# Designing a minibinder for the SurA-like protein of Serinibacter salmoneus

Target sequence: MRSQARYAVVPVLTVLALTACTQQPGTAATVEGERITQAELAATVEDLDTLNGMASDPGQVLTSLIFAPVVVTASGDAGVGVSQAEATALLDEVAATAGLEPWDYAPGTIQIAELQLVSQYTASVAGLNEEIAVRAAEADVEVNPLYGEWSGASGVQPTQWPWLLEPATAAVG

Starting binder sequence: SKSPAEIQAEQKKVFKEEMKELIKKVKKDGKSDKLLEGIRAFLYFFFDFYGFSEEEREELLKLLD

Folding the sequences together gives this model.
Amino acid sequence: MRSQARYAVVPVLTVLALTACTQQPGTAATVEGERITQAELAATVEDLDTLNGMASDPGQVLTSLIFAPVVVTASGDAGVGVSQAEATALLDEVAATAGLEPWDYAPGTIQIAELQLVSQYTASVAGLNEEIAVRAAEADVEVNPLYGEWSGASGVQPTQWPWLLEPATAAVG
Amino acid sequence: SKSPAEIQAEQKKVFKEEMKELIKKVKKDGKSDKLLEGIRAFLYFFFDFYGFSEEEREELLKLLD
Repeated sequence: MRSQARYAVVPVLTVLALTACTQQPGTAATVEGERITQAELAATVEDLDTLNGMASDPGQVLTSLIFAPVVVTASGDAGVGVSQAEATALLDEVAATAGLEPWDYAPGTIQIAELQLVSQYTASVAGLNEEIAVRAAEADVEVNPLYGEWSGASGVQPTQWPWLLEPATAAVG
Repeated sequence: SKSPAEIQAEQKKVFKEEMKELIKKVKKDGKSDKLLEGIRAFLYFFFDFYGFSEEEREELLKLLD
């Protein structure tokens, strides 16, 4: 019957209302007074879980989001930086390897890909790892305890993201 | 060109050497507990990237004590 066309509008409104009413984004961390929200962290975790086909540790993802801008910025200052286009290309390659079509990755996901790429080159500049470590250590970081303790507990080592770079043990493969 | 394993081993070696030098400087200069703790968090994160064994991690962490 032709009146069913009016029927489709209601489901769209219901979906929007549920999303808007229930979401109260909290803070996952602050870095120099800048917030990394729980929503930003969740979007990044979702991208990584999809790319890897397995659940990521949100605390480890958060630690990456805290350190990524420090590493990427200091490396760029030293002449060994990477572009967001290169990071996106890495993510597209990982997606294709997983049998997925590329999508619009969260900003945090792109930052983690940048971190992964640039970390392979920090040794090529003498003293760069020292400068990065000092910048990271001097940053004013507070972490929501839901994700772990900064310095001690966040140093508990989950497995590296297998799609980006395997550690030295991957050389066995 | 270098294999991924050779690149990783070289990155790990340089990272280890530079962290040892940094810790030495910080302790010599009248160390800040805050700075040393921040270096500890940084080390834990990058140990995974460079595939540090448990023994290698303890070697560096011991320098912070």

All structures and binding outcomes described here are computed predictions, and none has been measured.

## Helices 1 and 2 against the target

Round 1. What does E18S+I39N+F49Y do to the binder?

Prediction: It comes out far behind the starting design and cannot be placed reliably on the target. Before the edits, binder E18 hydrogen-bonds to target G127 and N129, I39 grazes target A137, and F49 rests against target Q116 and S119. Serine may be too short for those bonds, and the other edits make nonpolar positions more polar, but their effects cannot be separated.

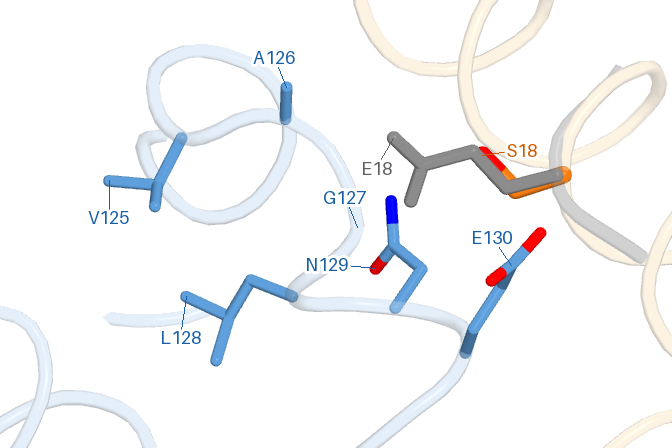
E18S, overlaid on the earlier pose near target G127, N129 and E130, with the old side chain gray, the new one orange and target residues blue. In every panel, a dashed line is a polar contact in that particular model; a bond that most other predictions lack is treated as absent in the text.

Round 2. How does E37D+Y50M fare?

Prediction: It is superior by the score and becomes the parent sequence. On helix 2, D37 settles against target G152, which E37 only brushes. M50 gives up the tyrosine's hydrogen bonds to target S119 and T122 and hardly reaches S119. Those bonds appear dispensable, though either edit could supply the gain.

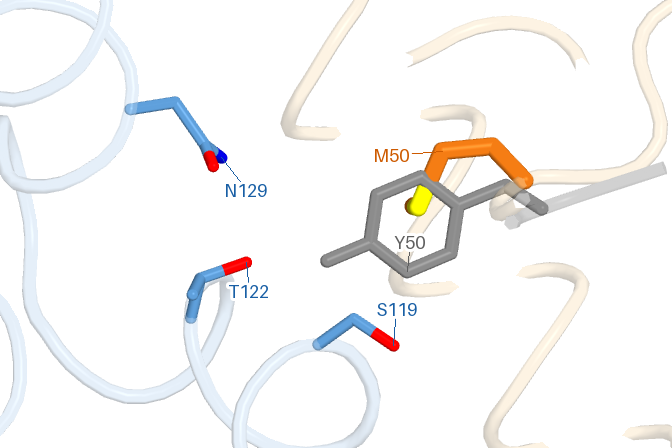
Y50M beside target S119, T122 and N129.

Round 3. What follows from V14N+A41T+F49W?

Prediction: The variant falls behind the parent sequence. N14 stays against target A123 and bonds to target N129, while binder E18 trades its bond to the N129 side chain for one to the target E130 backbone. T41 reaches target F67 and W150 and bonds to the G152 backbone. W49 keeps target L115, leaves L164, meets I112 and Q116, and bonds to S119. These added contacts do not explain the loss.

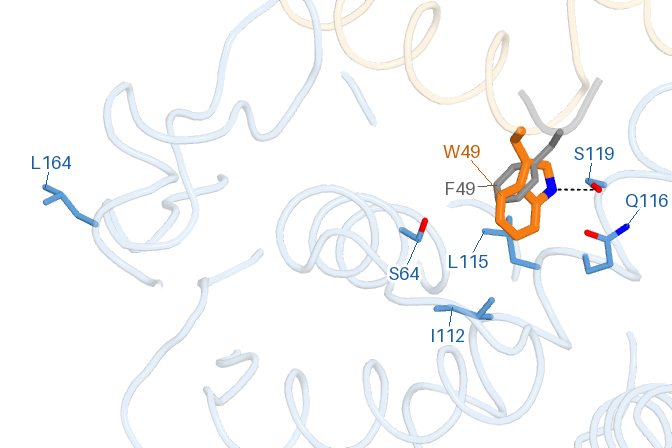
F49W among target I112, L115, Q116, S119 and L164.

Round 4. What about V14K alone?

Prediction: It is inferior by the score. Lysine, like valine, lies against target A123, but binder E18 loses its bond to the target G127 backbone, while binder I7 gains contact with target Q120. A compact nonpolar side chain probably suits the alanine surface better, which would also fit the asparagine result.

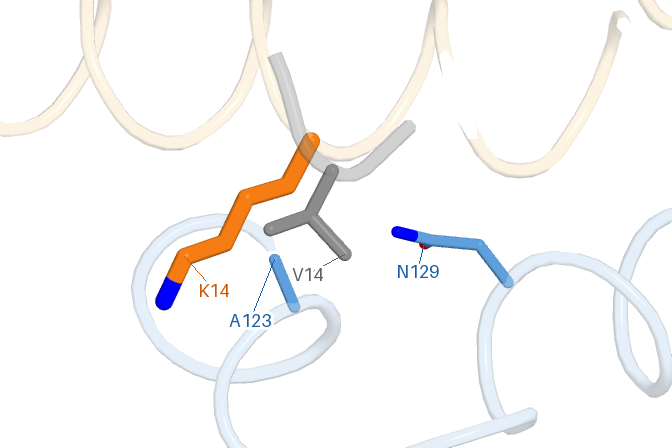
V14K next to target A123 and N129.

Round 5. How does the interface respond to L22E?

Prediction: This edit puts the design far behind. On helix 1, both side chains lie against target E130 and V134, but glutamate brings a negative charge close to E130, and binder K25 loses its salt bridge to that residue. Repulsion and the loss of a hydrophobic partner for V134 are the likely costs.

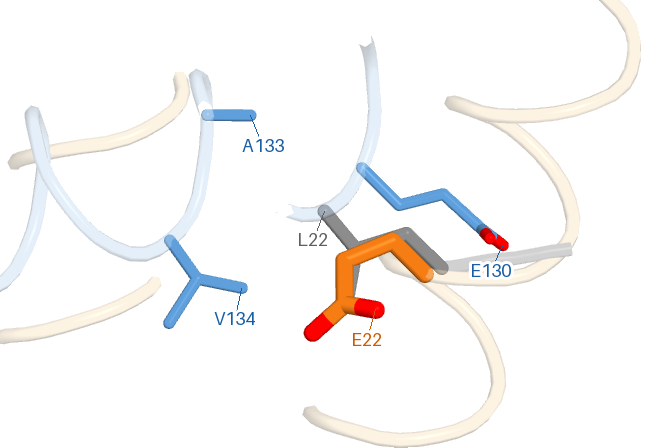
L22E facing target E130, A133 and V134.

## Helix 3 and the edges of the interface

Round 6. What is the effect of L64F?

Prediction: It comes out ahead and joins the parent sequence. Neither residue at this helix 3 position makes lasting contact with the target, although binder D37 now also touches target A153. The ring may improve the binder's own packing, but the contacts do not establish a cause.

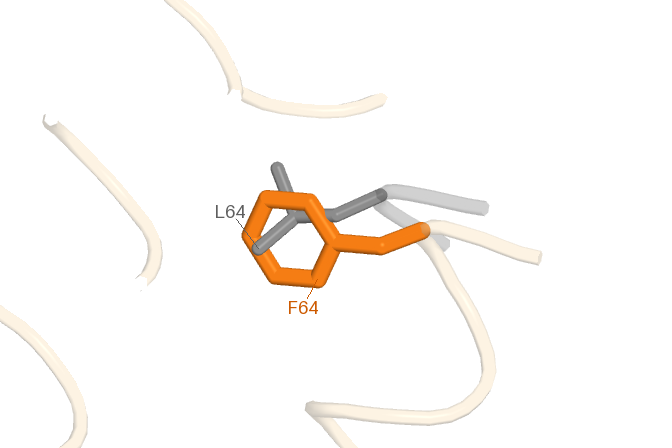
L64F, with no target residue near enough to be drawn.

Round 7. Where does Q8H+E18D+E58Q leave the design?

Prediction: It moves ahead, and all three edits pass into the parent sequence. H8 reaches target P167 and A168, where glutamine has no stable contact, and position 58 stays clear of the target. The shorter D18 keeps a bond to target N129 but loses the backbone bonds to G127 and N129. Its charge sits near target E130, whose salt bridge with binder K25 disappears. Histidine stacking on proline could outweigh these costs, but no edit is tested alone.

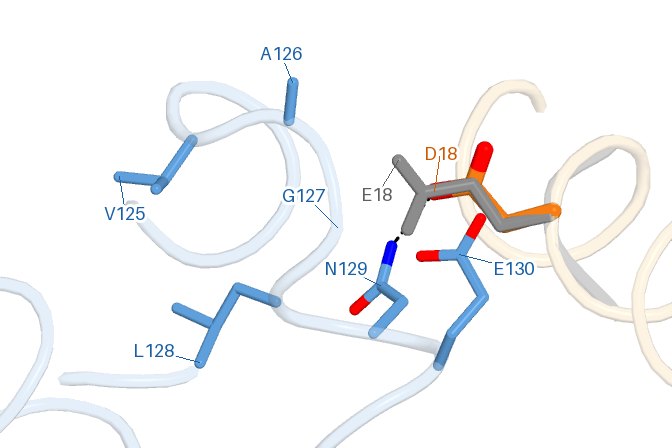
E18D beside target G127, N129 and E130.

Round 8. What does L35F change?

Prediction: The result is about level, and the parent sequence stays. Leucine skims target A137 and E138, whereas phenylalanine presses against both and V134. Binder I39 gains firmer contact with target A133 and A137, and F49 with target S119, while F42 loses target V71. The extra coverage brings no evident benefit.

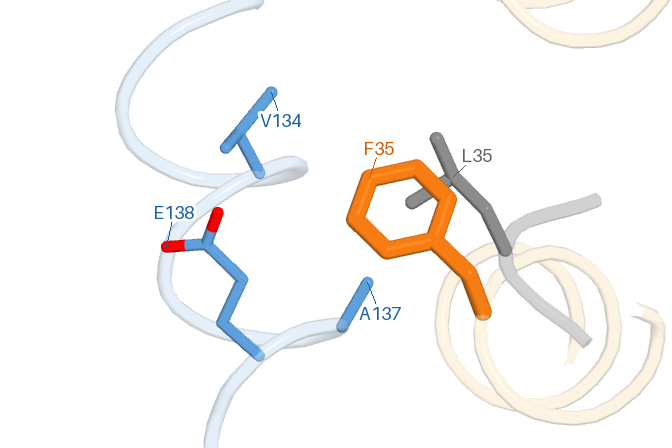
L35F near target V134, A137 and E138.

## Polar side chains near the target's loops and E130

Round 9. What comes of D18R+R40V+Y44H?

Prediction: The variant is far inferior by the score, with no dependable binding orientation. In the parent sequence, D18 bonds to target N129, while R40 and Y44 lie against target loop residues A153 and S154. Arginine might be expected to suit nearby target E130, but any such benefit fails to offset altering these three contact points together.

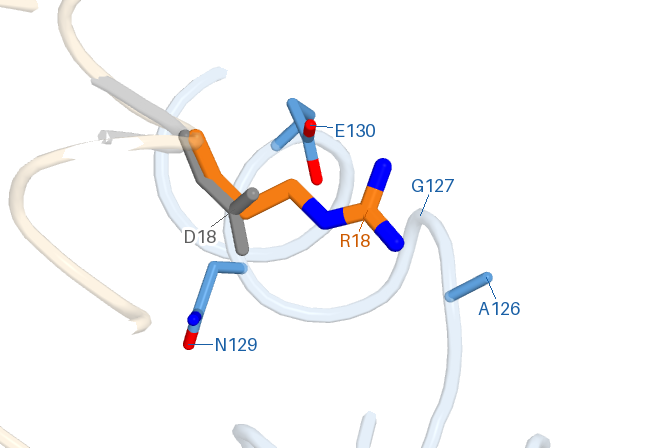
D18R, overlaid on the earlier pose near target G127, N129 and E130.

Round 10. How does D48Q compare?

Prediction: It comes out behind. On helix 2, aspartate sits against target P158. The longer, neutral glutamine only brushes target S64, P158 through W161, and L164. One close fit to this loop seems preferable to a scatter of glancing contacts.

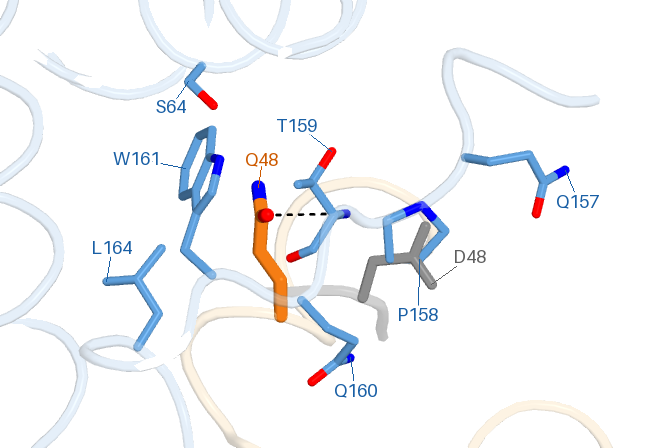
D48Q near target S64, P158, Q160, W161 and L164.

Round 11. What happens with K25R?

Prediction: The score is essentially unchanged, so lysine remains. Neither positive side chain holds a contact with the target, so arginine does not restore the salt bridge to target E130. Binder F42 loses target V71 without apparent cost.

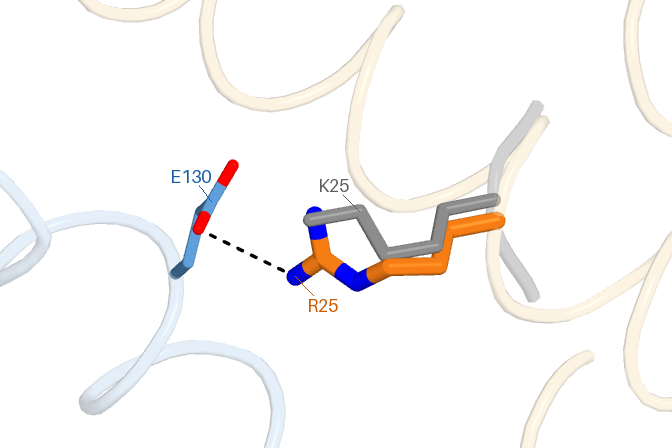
K25R and target E130.

Round 12. How does D18E+G38A perform?

Prediction: It lands far behind the parent sequence. E18 regains the bonds to the target G127 and N129 backbone and no longer crowds E130. A38 presses on target A137, where glycine lightly touches A137 and G152. Since earlier parent sequences accommodate E18, suspicion falls on the added methyl group in a tight space, though G38A is not isolated.

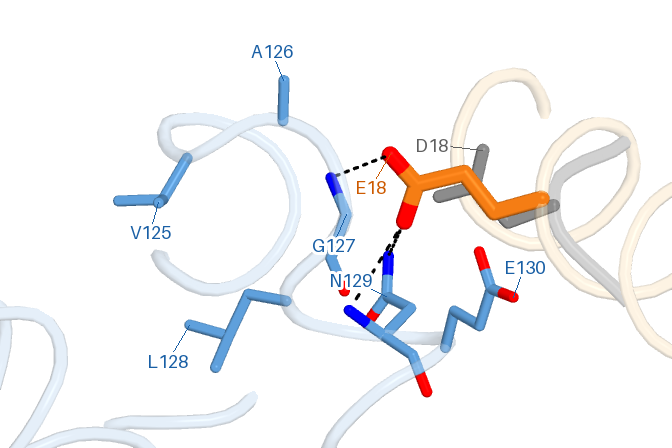
D18E alongside target G127, N129 and E130.

## Helix 2 at the target's F67 and L115, and its neighbors on helix 1

Round 13. What does D18N+A41F bring?

Prediction: The pair is inferior by the score. N18 keeps the bond to target N129 and removes the like charge beside E130. F41 extends from target G152 to F67, W150 and S151, while binder F42 loses target V71 and Y44 loses target S154. The ring may push helix 2 off its seat, although a cost from N18 cannot be excluded.

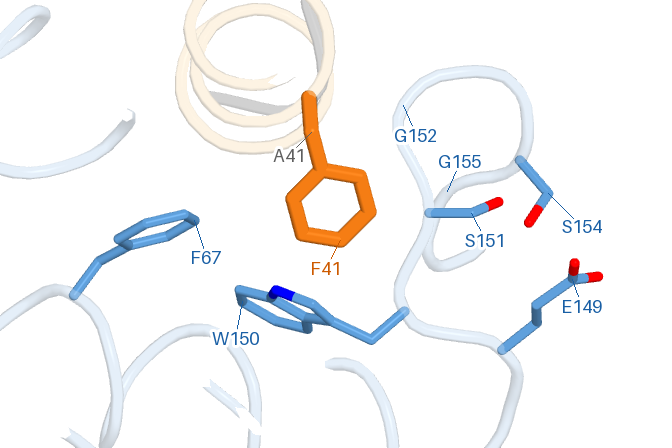
A41F among target F67, W150, S151 and G152.

Round 14. What is the outcome of F15Y+F45H?

Prediction: The design comes out far behind, and the binder shifts position. Y15 leaves target N129 for Q120 and A123 and bonds to the S119 and T122 backbone, while binder Q11 loses its hold on Q120 and A123. H45 keeps target T63 and F67 and bonds to the S154 backbone, but loses S64 and L115. Binder K25 and V26 now meet target E130, K25 through a salt bridge. Either more polar ring could be drawing the binder away from its original fit.

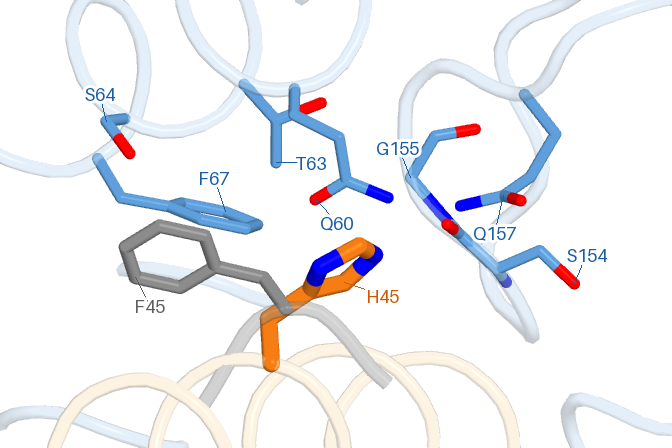
F45H near target T63, S64, F67 and S154.

Round 15. How about I7F+D37I?

Prediction: It roughly ties with the parent sequence and is not kept. F7 rests on target Y121, where isoleucine only grazes Q120. I37 keeps target G152 but loses A153. Binder Q11 exchanges its bond to the target Q120 backbone for one to S124 and touches Y121, and binder F46 meets target V71. Gains and losses may cancel.

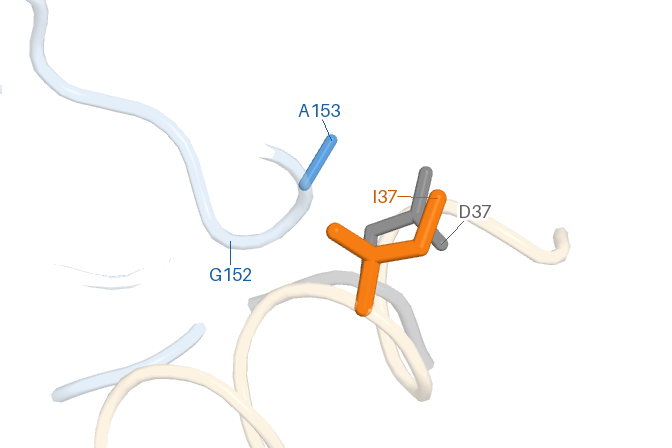
D37I beside target G152 and A153.

Round 16. What does M19Y do?

Prediction: Tyrosine comes out behind. Methionine spans target N129 and A133, whereas the ring touches only A133. Binder L22 also loses target V134, and F42 loses A133. A flexible chain probably fits here without displacing its neighbors as a rigid ring does.

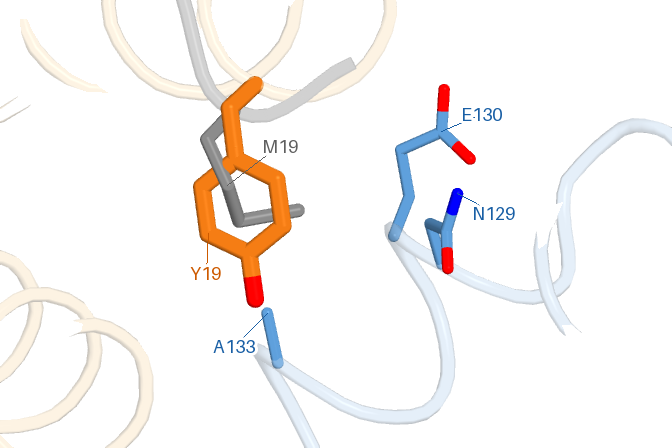
M19Y facing target N129, E130 and A133.

Round 17. What results from K28R+F49I+L63A?

Prediction: The score hardly moves, and the parent sequence stands. Binder positions 28 and 63 have no persistent target contact before or after. I49 keeps target L115 and drops Q116, suggesting that a nonpolar partner for L115 matters more than an aromatic ring.

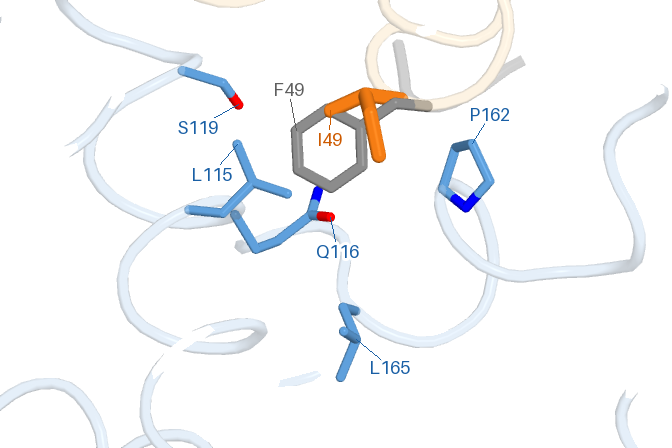
F49I near target L115, Q116 and S119.

Round 18. How does I39V+A41P+L63E turn out?

Prediction: It is inferior by the score. V39 skims target A133 and A137 as isoleucine does, and position 63 remains off the interface. P41 touches target W150 instead of G152, while binder F42 loses target V71 and Y44 loses target S154. Proline may distort helix 2, though E63 could also unsettle the binder's fold.

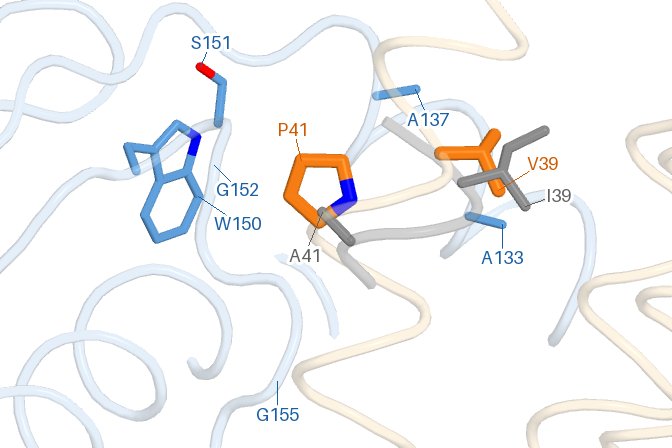
A41P+I39V near target A133, A137, W150 and G152.

Round 19. What does I7L+Q11S+L35F yield?

Prediction: It comes out about even and is not adopted. L7 leans on target Y121 rather than grazing Q120. S11 keeps the bond to the target Q120 backbone but loses the glutamine's other contacts with Q120 and A123, while binder H8 gains a bond to Q120. F35 again covers target V134, A137 and E138, with I39 closer against A133 and A137. These additions may compensate for the shorter serine.

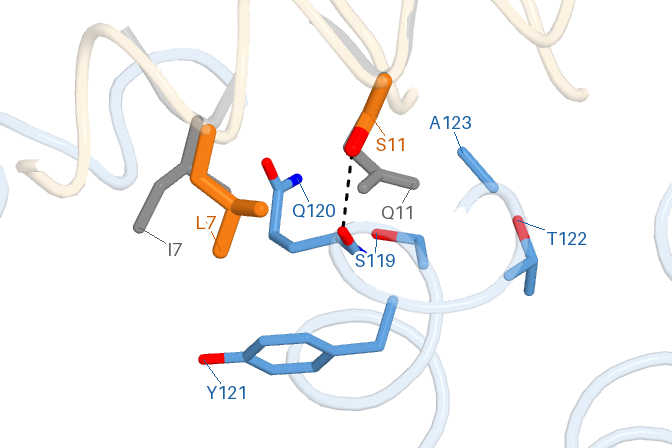
Q11S+I7L beside target Q120, Y121 and A123.

## The whole interface

The best design is the parent sequence from round 7, carrying Q8H+E18D+E37D+Y50M+E58Q+L64F. It comes out far ahead of the starting design in the prediction, and its interface is modelled with confidence.

Its sequence: SKSPAEIHAEQKKVFKEDMKELIKKVKKDGKSDKLLDGIRAFLYFFFDFMGFSEEERQELLKLFD

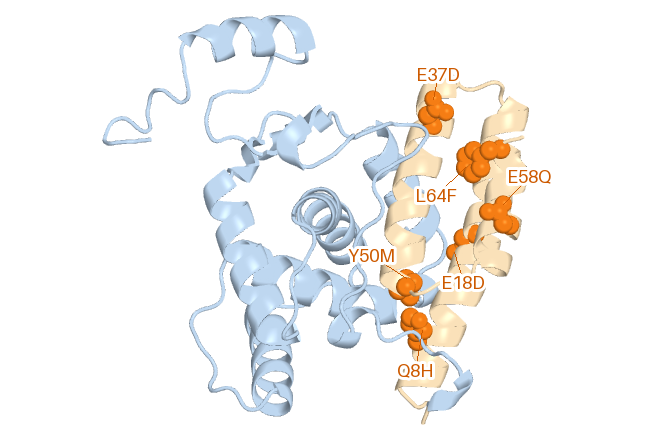
The final complex, with the target pale blue, the binder pale orange and side chains that differ from the start as orange spheres.

The predictions favor a hydrophobic center on binder helix 2. F42, never edited, covers target F67, V71, I132, A133 and A136, and F45 covers target T63, S64, F67 and L115. Binder position 49 supplies another nonpolar partner for L115, with isoleucine apparently serving too. Along the target's loop, the favored arrangement has small G38 and A41, with D37, R40 and Y44 against target G152 to S154, and a short D48 at target P158.

On helix 1, the predictions favor compact V14 at target A123, F15 and flexible M19 at target N129, and hydrophobic L22 at target V134. Polar Q11 bonds to the target backbone at Q120 and A123, D18 bonds to target N129, and H8 reaches target P167 and A168. Away from the interface, phenylalanine is preferred to leucine at binder position 64.

The clearest things to avoid, each tested alone, are glutamate at binder position 22, lysine at 14, tyrosine at 19 and glutamine at 48. Combined edits also caution against enlarging 38 or 41 and against more polar rings at 15 or 45. Additional hydrogen bonds and broader contact do not by themselves improve predicted binding, which seems to depend more on keeping both helices closely seated.